# Editing a nanobody against a bacterial RNA-binding protein

The target is an RNA-binding protein from the Terrabacteria group: MNENTIYEMSLNNSPFNLIKLGSKTVELRLNDDKRKALKEGDYIKFTNLETQEQILVEVIKLNVFPDFKTLYTKYDPIAMGYTETDIVDYRDMEAYFSSDKQKQYGVLAIEIHLEREIKYGK

The starting nanobody, numbered sequentially along its chain: QVQLQESGGGLVQPGGSLRLSCIASGRTLSNFNVGWFRQVPGKERTFVSGIRMSDGSTYYVNSVKGRFTISRDRAKNTVYLQMNSLKPEDTAVYYCAARRPPAGDFYWGQGTQVTVSS

Computed backbone of the complex, before any changes:
Amino acid sequence: MNENTIYEMSLNNSPFNLIKLGSKTVELRLNDDKRKALKEGDYIKFTNLETQEQILVEVIKLNVFPDFKTLYTKYDPIAMGYTETDIVDYRDMEAYFSSDKQKQYGVLAIEIHLEREIKYGK
Amino acid sequence: QVQLQESGGGLVQPGGSLRLSCIASGRTLSNFNVGWFRQVPGKERTFVSGIRMSDGSTYYVNSVKGRFTISRDRAKNTVYLQMNSLKPEDTAVYYCAARRPPAGDFYWGQGTQVTVSS
């Protein structure tokens, strides 16, 4: 049995490229049942929804919070995928995860490190 | 997918007013942040004003505070920029942009020219 688990997840083009550039180091999700299976040292294979390009990241740290209001106090907006031209507000995450689901599951900060870009055919 | 179309630009004298409109189609902007940006030839595009469509919260750069007002009409899927007390320094192409940060991609309009000239 391999100890390394590779999870598959998808990203829009902007956050995908920010991970490649090294500025985005934190991915944000609900702490739902699927995410509760993640462990430090696991890998995530992200697929760019626009280009189908793929990258492999290592899960460095997992931090659970009751809501994004609290999570936003712990991380630099740039690390979360904001750009310098964005208006930063924790309520932005309601476009992705409803307030009810945030209360139900809690929220998860996944600190990541780019391992490699995945080449076609590999 | 979201298409944005700006209108309302033109030529005005210093001290004059213009109202820009940004109409969205393709999908409702209800969960988007929508902003106005401006660009002078040879320079980078810069932020002017923004509005969070979900609750109407507004944001302005210091150089336009008190002169510009951003607003929304959710029923018409439209964002407005009322520009008063216009100065020659406000001359630029004005762009409307929308995204759902931090994970969403930018959608941009084509731009509308604003020229403030005596």

Every structure and binding effect described here is a computed prediction, not an experimental finding.

## Step 1: D55L/P102Y

The binder's D55, in CDR2, forms a salt bridge with target R91, while P102, in CDR3, rests against target G81, Y82 and M93. What would you expect from D55L/P102Y?

Prediction: Roughly unchanged binding, so the starting design remains the incumbent. L55 touches R91 without the salt bridge. Y102 adds hydrogen bonds to target K24 and the M80 backbone, plus wider packing. Gains and losses may cancel.

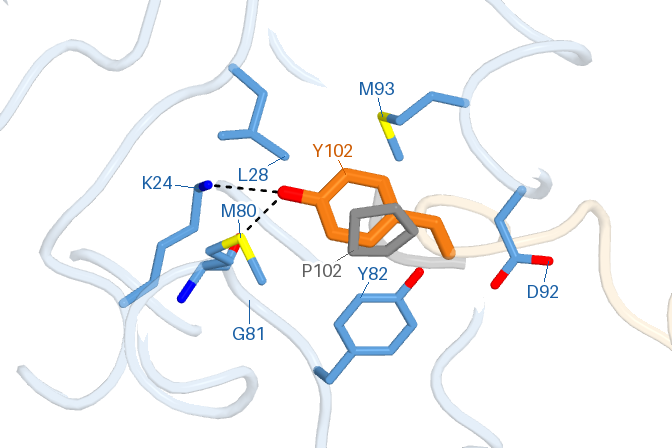
P102Y, with the old side chain gray, the new one orange, and target residues including K24, M80 and Y82 blue. Here and below, any dashes link polar atoms that lie close in one sampled model; the discussion ignores those that don't recur across predictions.

## Step 2: P101K/D105Q

In CDR3, P101 touches target Y82 and D92. D105 meets target N12 and N13 and hydrogen-bonds to the S14 backbone, near the like-charged E50. Any binding penalty from P101K/D105Q?

Prediction: Yes, a penalty; the incumbent stays. No reliable bound arrangement emerges, so contacts cannot explain it, though losing proline's rigidity may matter.

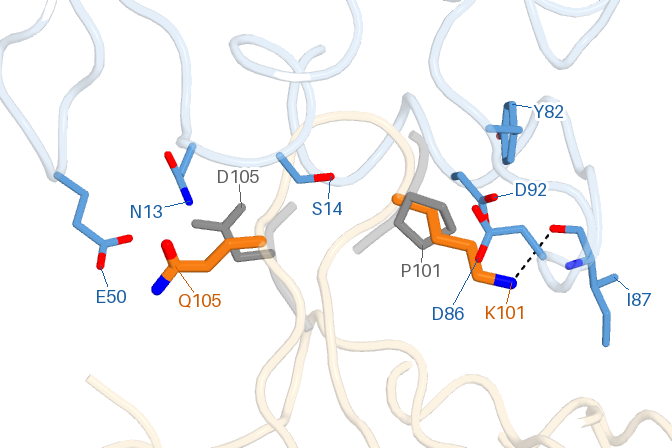
P101K/D105Q with target S14, E50, Y82 and D92.

## Step 3: R99Q/D105Q

CDR3's R99 forms a salt bridge with target D86, and D105 holds the target's S14 backbone. Can you tell me what R99Q/D105Q does to affinity?

Prediction: It lowers it, and the incumbent stays. The variant cannot be placed with confidence. Either charged side chain may help anchor the loop.

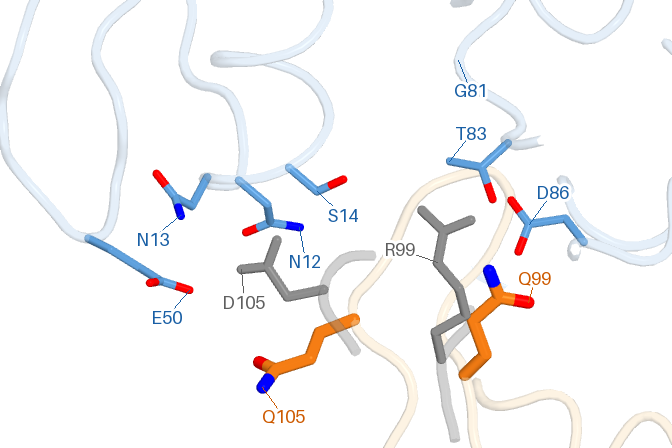
R99Q/D105Q with target N13, S14 and D86.

## Step 4: Y59K/A103G

CDR2's Y59 lies against target I87. CDR3's A103 touches target Y96 and bonds through its backbone to target N12. Does Y59K/A103G give better affinity than the incumbent has?

Prediction: Yes, far better, and both edits carry forward. K59 still touches I87 and adds hydrogen bonds to the target backbone at E84 and D86. G103's backbone bonds to both N12 and Y96. Lysine suits backbone carbonyls in an acidic loop, and glycine may let CDR3 settle closer, but their contributions cannot be separated.

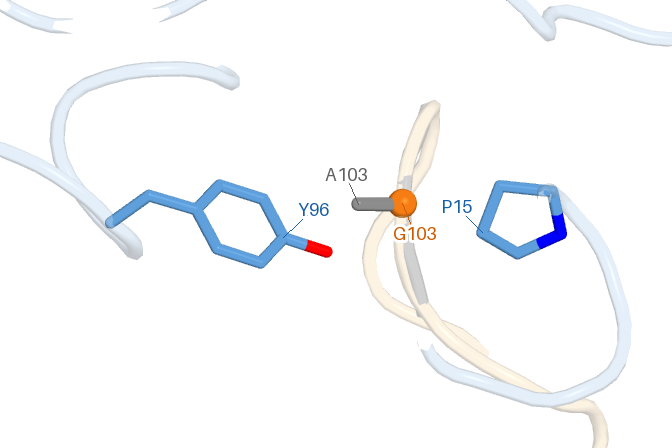
A103G with target P15 and Y96.

## Step 5: P101L/D105E

The binder's P101 now touches target Y82 and D86, while D105 meets target N12 and bonds to the N13 and S14 backbone. Would one anticipate weaker binding from P101L/D105E?

Prediction: Yes, far weaker; the incumbent stays. L101 keeps its neighbours and adds target D92. E105 keeps the S14 bond but loses N12 and N13. Glutamate may be too long here despite its matching charge, and leucine may loosen the loop.

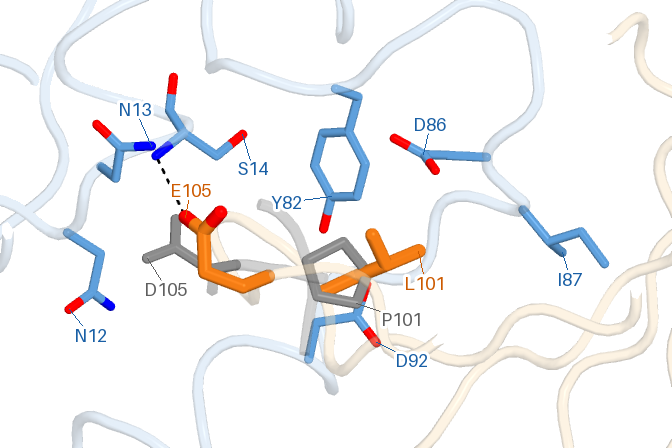
P101L/D105E with target N13, S14, Y82 and D92.

## Step 6: N31Y/F106N

CDR1's N31 touches target A95, and CDR3's F106 only grazes target T85. Does N31Y/F106N carry a binding penalty?

Prediction: None; it is a bonus, and this becomes the incumbent. Y31 covers target E94 as well as A95, while N106 has no lasting contact. The ring's broader fit against the helix is a plausible cause, though N106 could act indirectly.

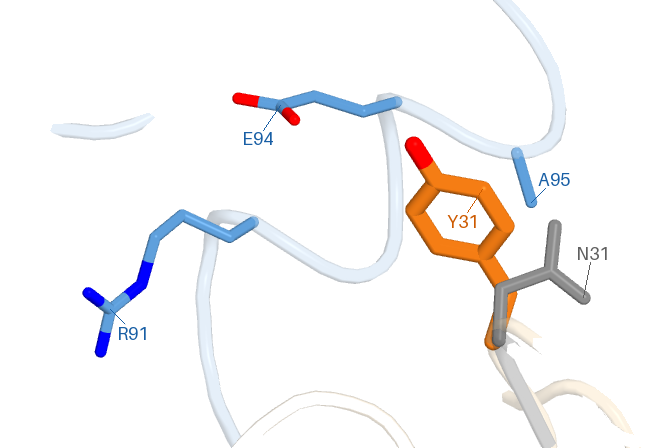
N31Y with target R91, E94 and A95.

## Step 7: P101N/P102W

The binder's P101 sits against target Y82 and D86, and P102 against target G81, Y82 and M93. What would you expect if P101N/P102W were applied?

Prediction: Much weaker binding; the incumbent stays. W102 reaches target L28, M80 and Y96, but N101 trades its partners for target D92. Elsewhere, binder N33, F37 and R52 lose interactions. Replacing both prolines may shift the loop and the binder with it.

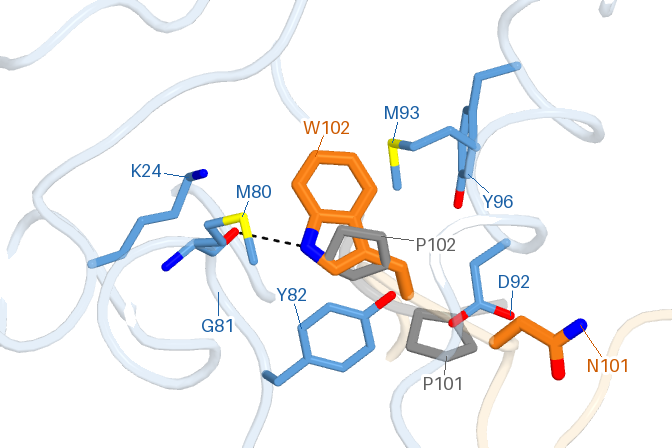
P101N/P102W with target M80, Y82, D92 and Y96.

## Step 8: G50D/R100D

CDR2's G50 brushes target I87, and the backbone of CDR3's R100 bonds to target Y96. What does G50D/R100D do to affinity?

Prediction: It lowers it, so neither edit is kept. D100 retains the backbone bond. D50 presses on I87 but lies near target D86, and framework F37 loses target T85. Repulsion from this acidic surface is a likely cost.

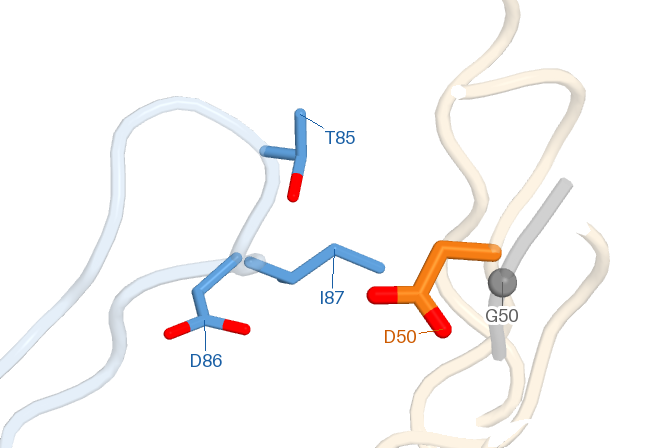
G50D with target T85, D86 and I87.

## Step 9: N33R/D105L

CDR1's N33 hydrogen-bonds to the target backbone at I87, as D105 does at N13 and S14. Does N33R/D105L improve on the incumbent's affinity?

Prediction: No, affinity is far poorer, and the incumbent stays. R33 keeps its bond and adds a salt bridge to target D92, but L105 only touches target N12. Leucine's side chain cannot hydrogen-bond, a loss that may outweigh the new bridge.

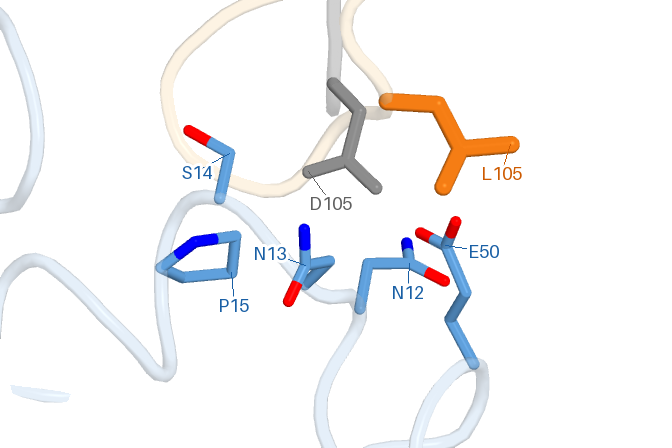
D105L with target N12, N13, S14 and E50.

## Step 10: D55Y/G104L

The binder's D55 pairs with target R91 near D89, and CDR3's G104 bonds through its backbone to target Y96. Would one anticipate that D55Y/G104L binds less well?

Prediction: Yes, far less well; neither edit is kept. Y55 touches R91 without a salt bridge, and L104 exchanges the Y96 bond for contact with target N12. Since step 1 tolerates losing that bridge, suspicion falls more on replacing glycine.

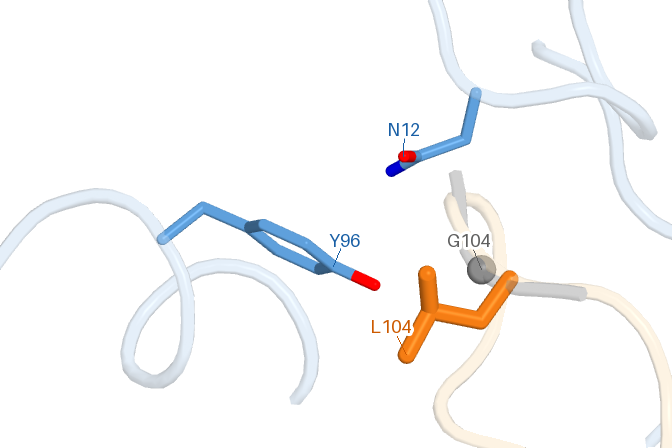
G104L with target N12 and Y96.

## Step 11: R52N/R100Q

CDR2's R52 forms salt bridges with target D89 and D92 but sits near target R91. The binder's R100 bonds through its backbone to target Y96. What would you expect from R52N/R100Q?

Prediction: Stronger binding, making this the incumbent. N52 hydrogen-bonds to D89, while Q100 keeps the backbone bond and lies against target A95 and Y96. Binder Y31 also gains a hydrogen bond to target E94. Closer fit and less repulsion from R91 may repay the lost bridges.

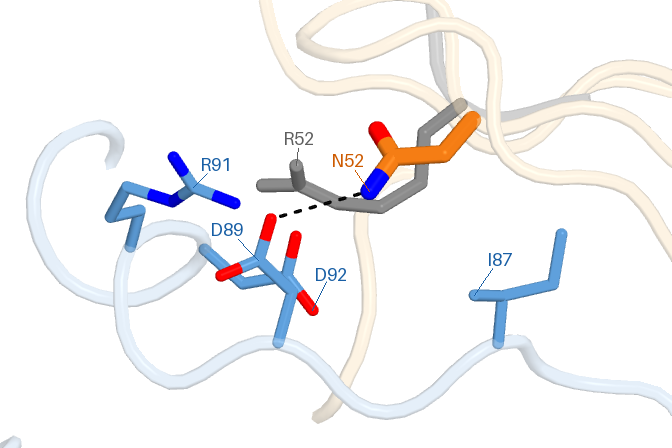
R52N with target I87, D89, R91 and D92.

## Step 12: S54Y/D105Y

CDR2's S54 scarcely reaches target D89, while D105 still grips the target backbone at N13 and S14. Any binding penalty from S54Y/D105Y?

Prediction: Yes, a large one; the incumbent stays. There is no trustworthy complex to inspect, but a bulky ring at 105 probably cannot reproduce aspartate's bonds.

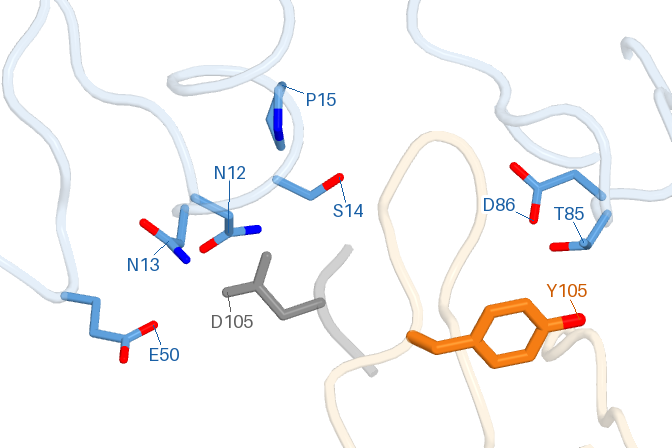
D105Y, laid onto the earlier design's pose, with target N13, S14 and E50.

## Step 13: S54H/T58E

In CDR2, S54 and T58 make only glancing contact with target D89 and I87, respectively. Can you tell me what S54H/T58E does to affinity?

Prediction: It leaves it about unchanged, and the incumbent stays. H54 and binder Y31 now touch target R91, while E58 remains marginal. These peripheral contacts seem to add little.

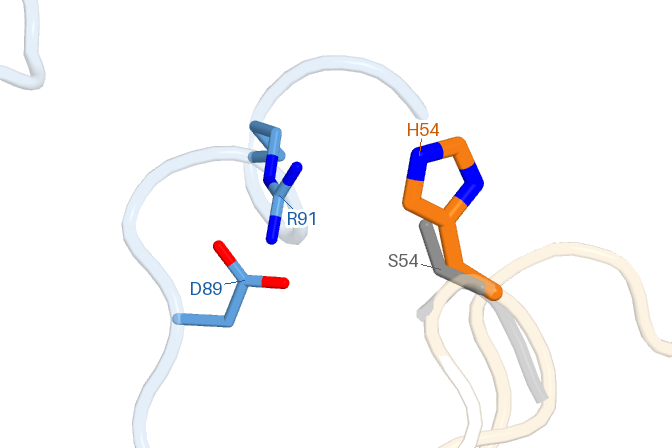
S54H with target D89 and R91.

## Step 14: Y31R/P101F

The binder's Y31 covers target E94 and A95, hydrogen-bonding to E94, and P101 touches target Y82, D86 and D92. Does Y31R/P101F give better affinity?

Prediction: No, far poorer; neither edit is kept. R31 forms a salt bridge with E94, but F101 loses D92 and binder N52 loses its bond to target D89. Proline's hold on the loop shape may again be missed.

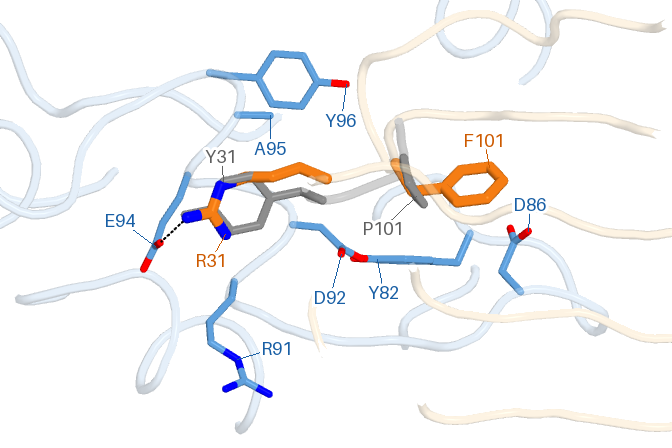
Y31R/P101F with target Y82, D86, E94 and A95.

## Step 15: P102S/G104Y

The binder's P102 nestles against target G81, Y82 and M93, and G104's backbone bonds to target Y96. Would one anticipate weaker binding from P102S/G104Y?

Prediction: Yes, much weaker; the incumbent stays. The binder's placement is too uncertain to read contacts. Serine may offer too little nonpolar surface, or tyrosine may crowd the turn.

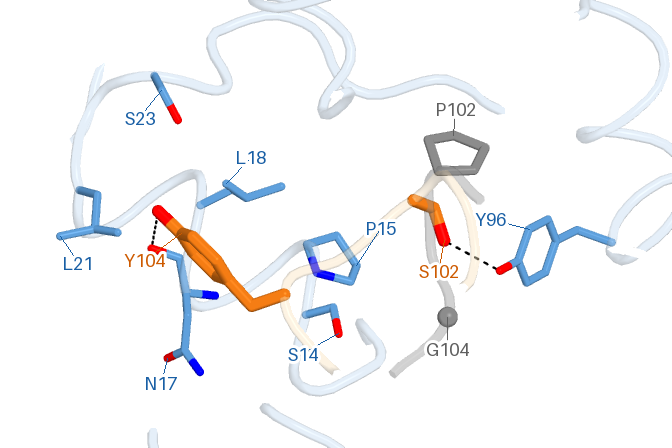
P102S/G104Y with target P15, L18 and Y96.

## Step 16: Y31F/R99Y

The binder's Y31 hydrogen-bonds to target E94, and R99 pairs with target D86. What would you expect from Y31F/R99Y?

Prediction: Far weaker binding, so the incumbent stays. No dependable complex emerges. Phenylalanine lacks the hydroxyl and tyrosine lacks the positive charge, so either lost interaction could contribute.

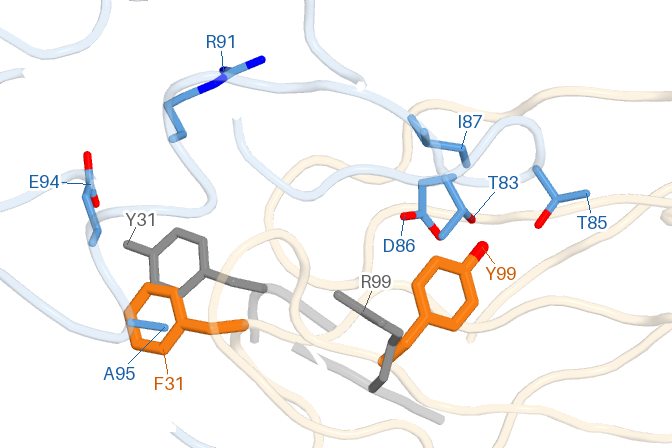
Y31F/R99Y with target D86, E94 and A95.

## What this target wants

The best design carries N31Y/R52N/Y59K/R100Q/A103G/F106N and is predicted to bind far better than the start, with a confidently modelled interface.

Its sequence: QVQLQESGGGLVQPGGSLRLSCIASGRTLSYFNVGWFRQVPGKERTFVSGINMSDGSTKYVNSVKGRFTISRDRAKNTVYLQMNSLKPEDTAVYYCAARQPPGGDNYWGQGTQVTVSS

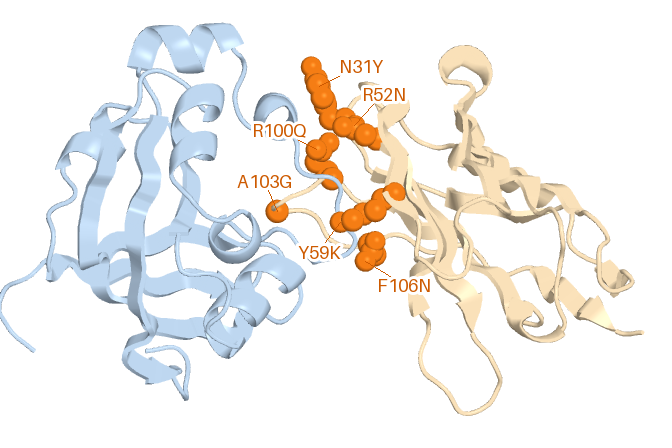
The final complex, with the target pale blue, the binder pale orange and side chains that differ from the start as orange spheres.

The predictions favor a compact CDR3: P101 and P102 against target Y82, and glycines at 103 and 104 bonding through their backbones to target Y96, with neutral Q100 alongside. They favor positive R99 facing target D86, and short, acidic D105 on the target's N13 and S14 backbone despite nearby E50.

Outside CDR3, they favor tyrosine at 31 against target E94 and A95, a small neutral amide at 52 near target D89, and lysine at 59 on the target backbone at E84 and D86.

They disfavor replacing binder R99, P101, G104 or D105, or adding acids at 50 and 100 together. Positions 54, 55, 58 and 102 tolerate some change. Because edits always come in pairs, these preferences are inferences, but a new salt bridge or a larger side chain does not by itself ensure better predicted binding.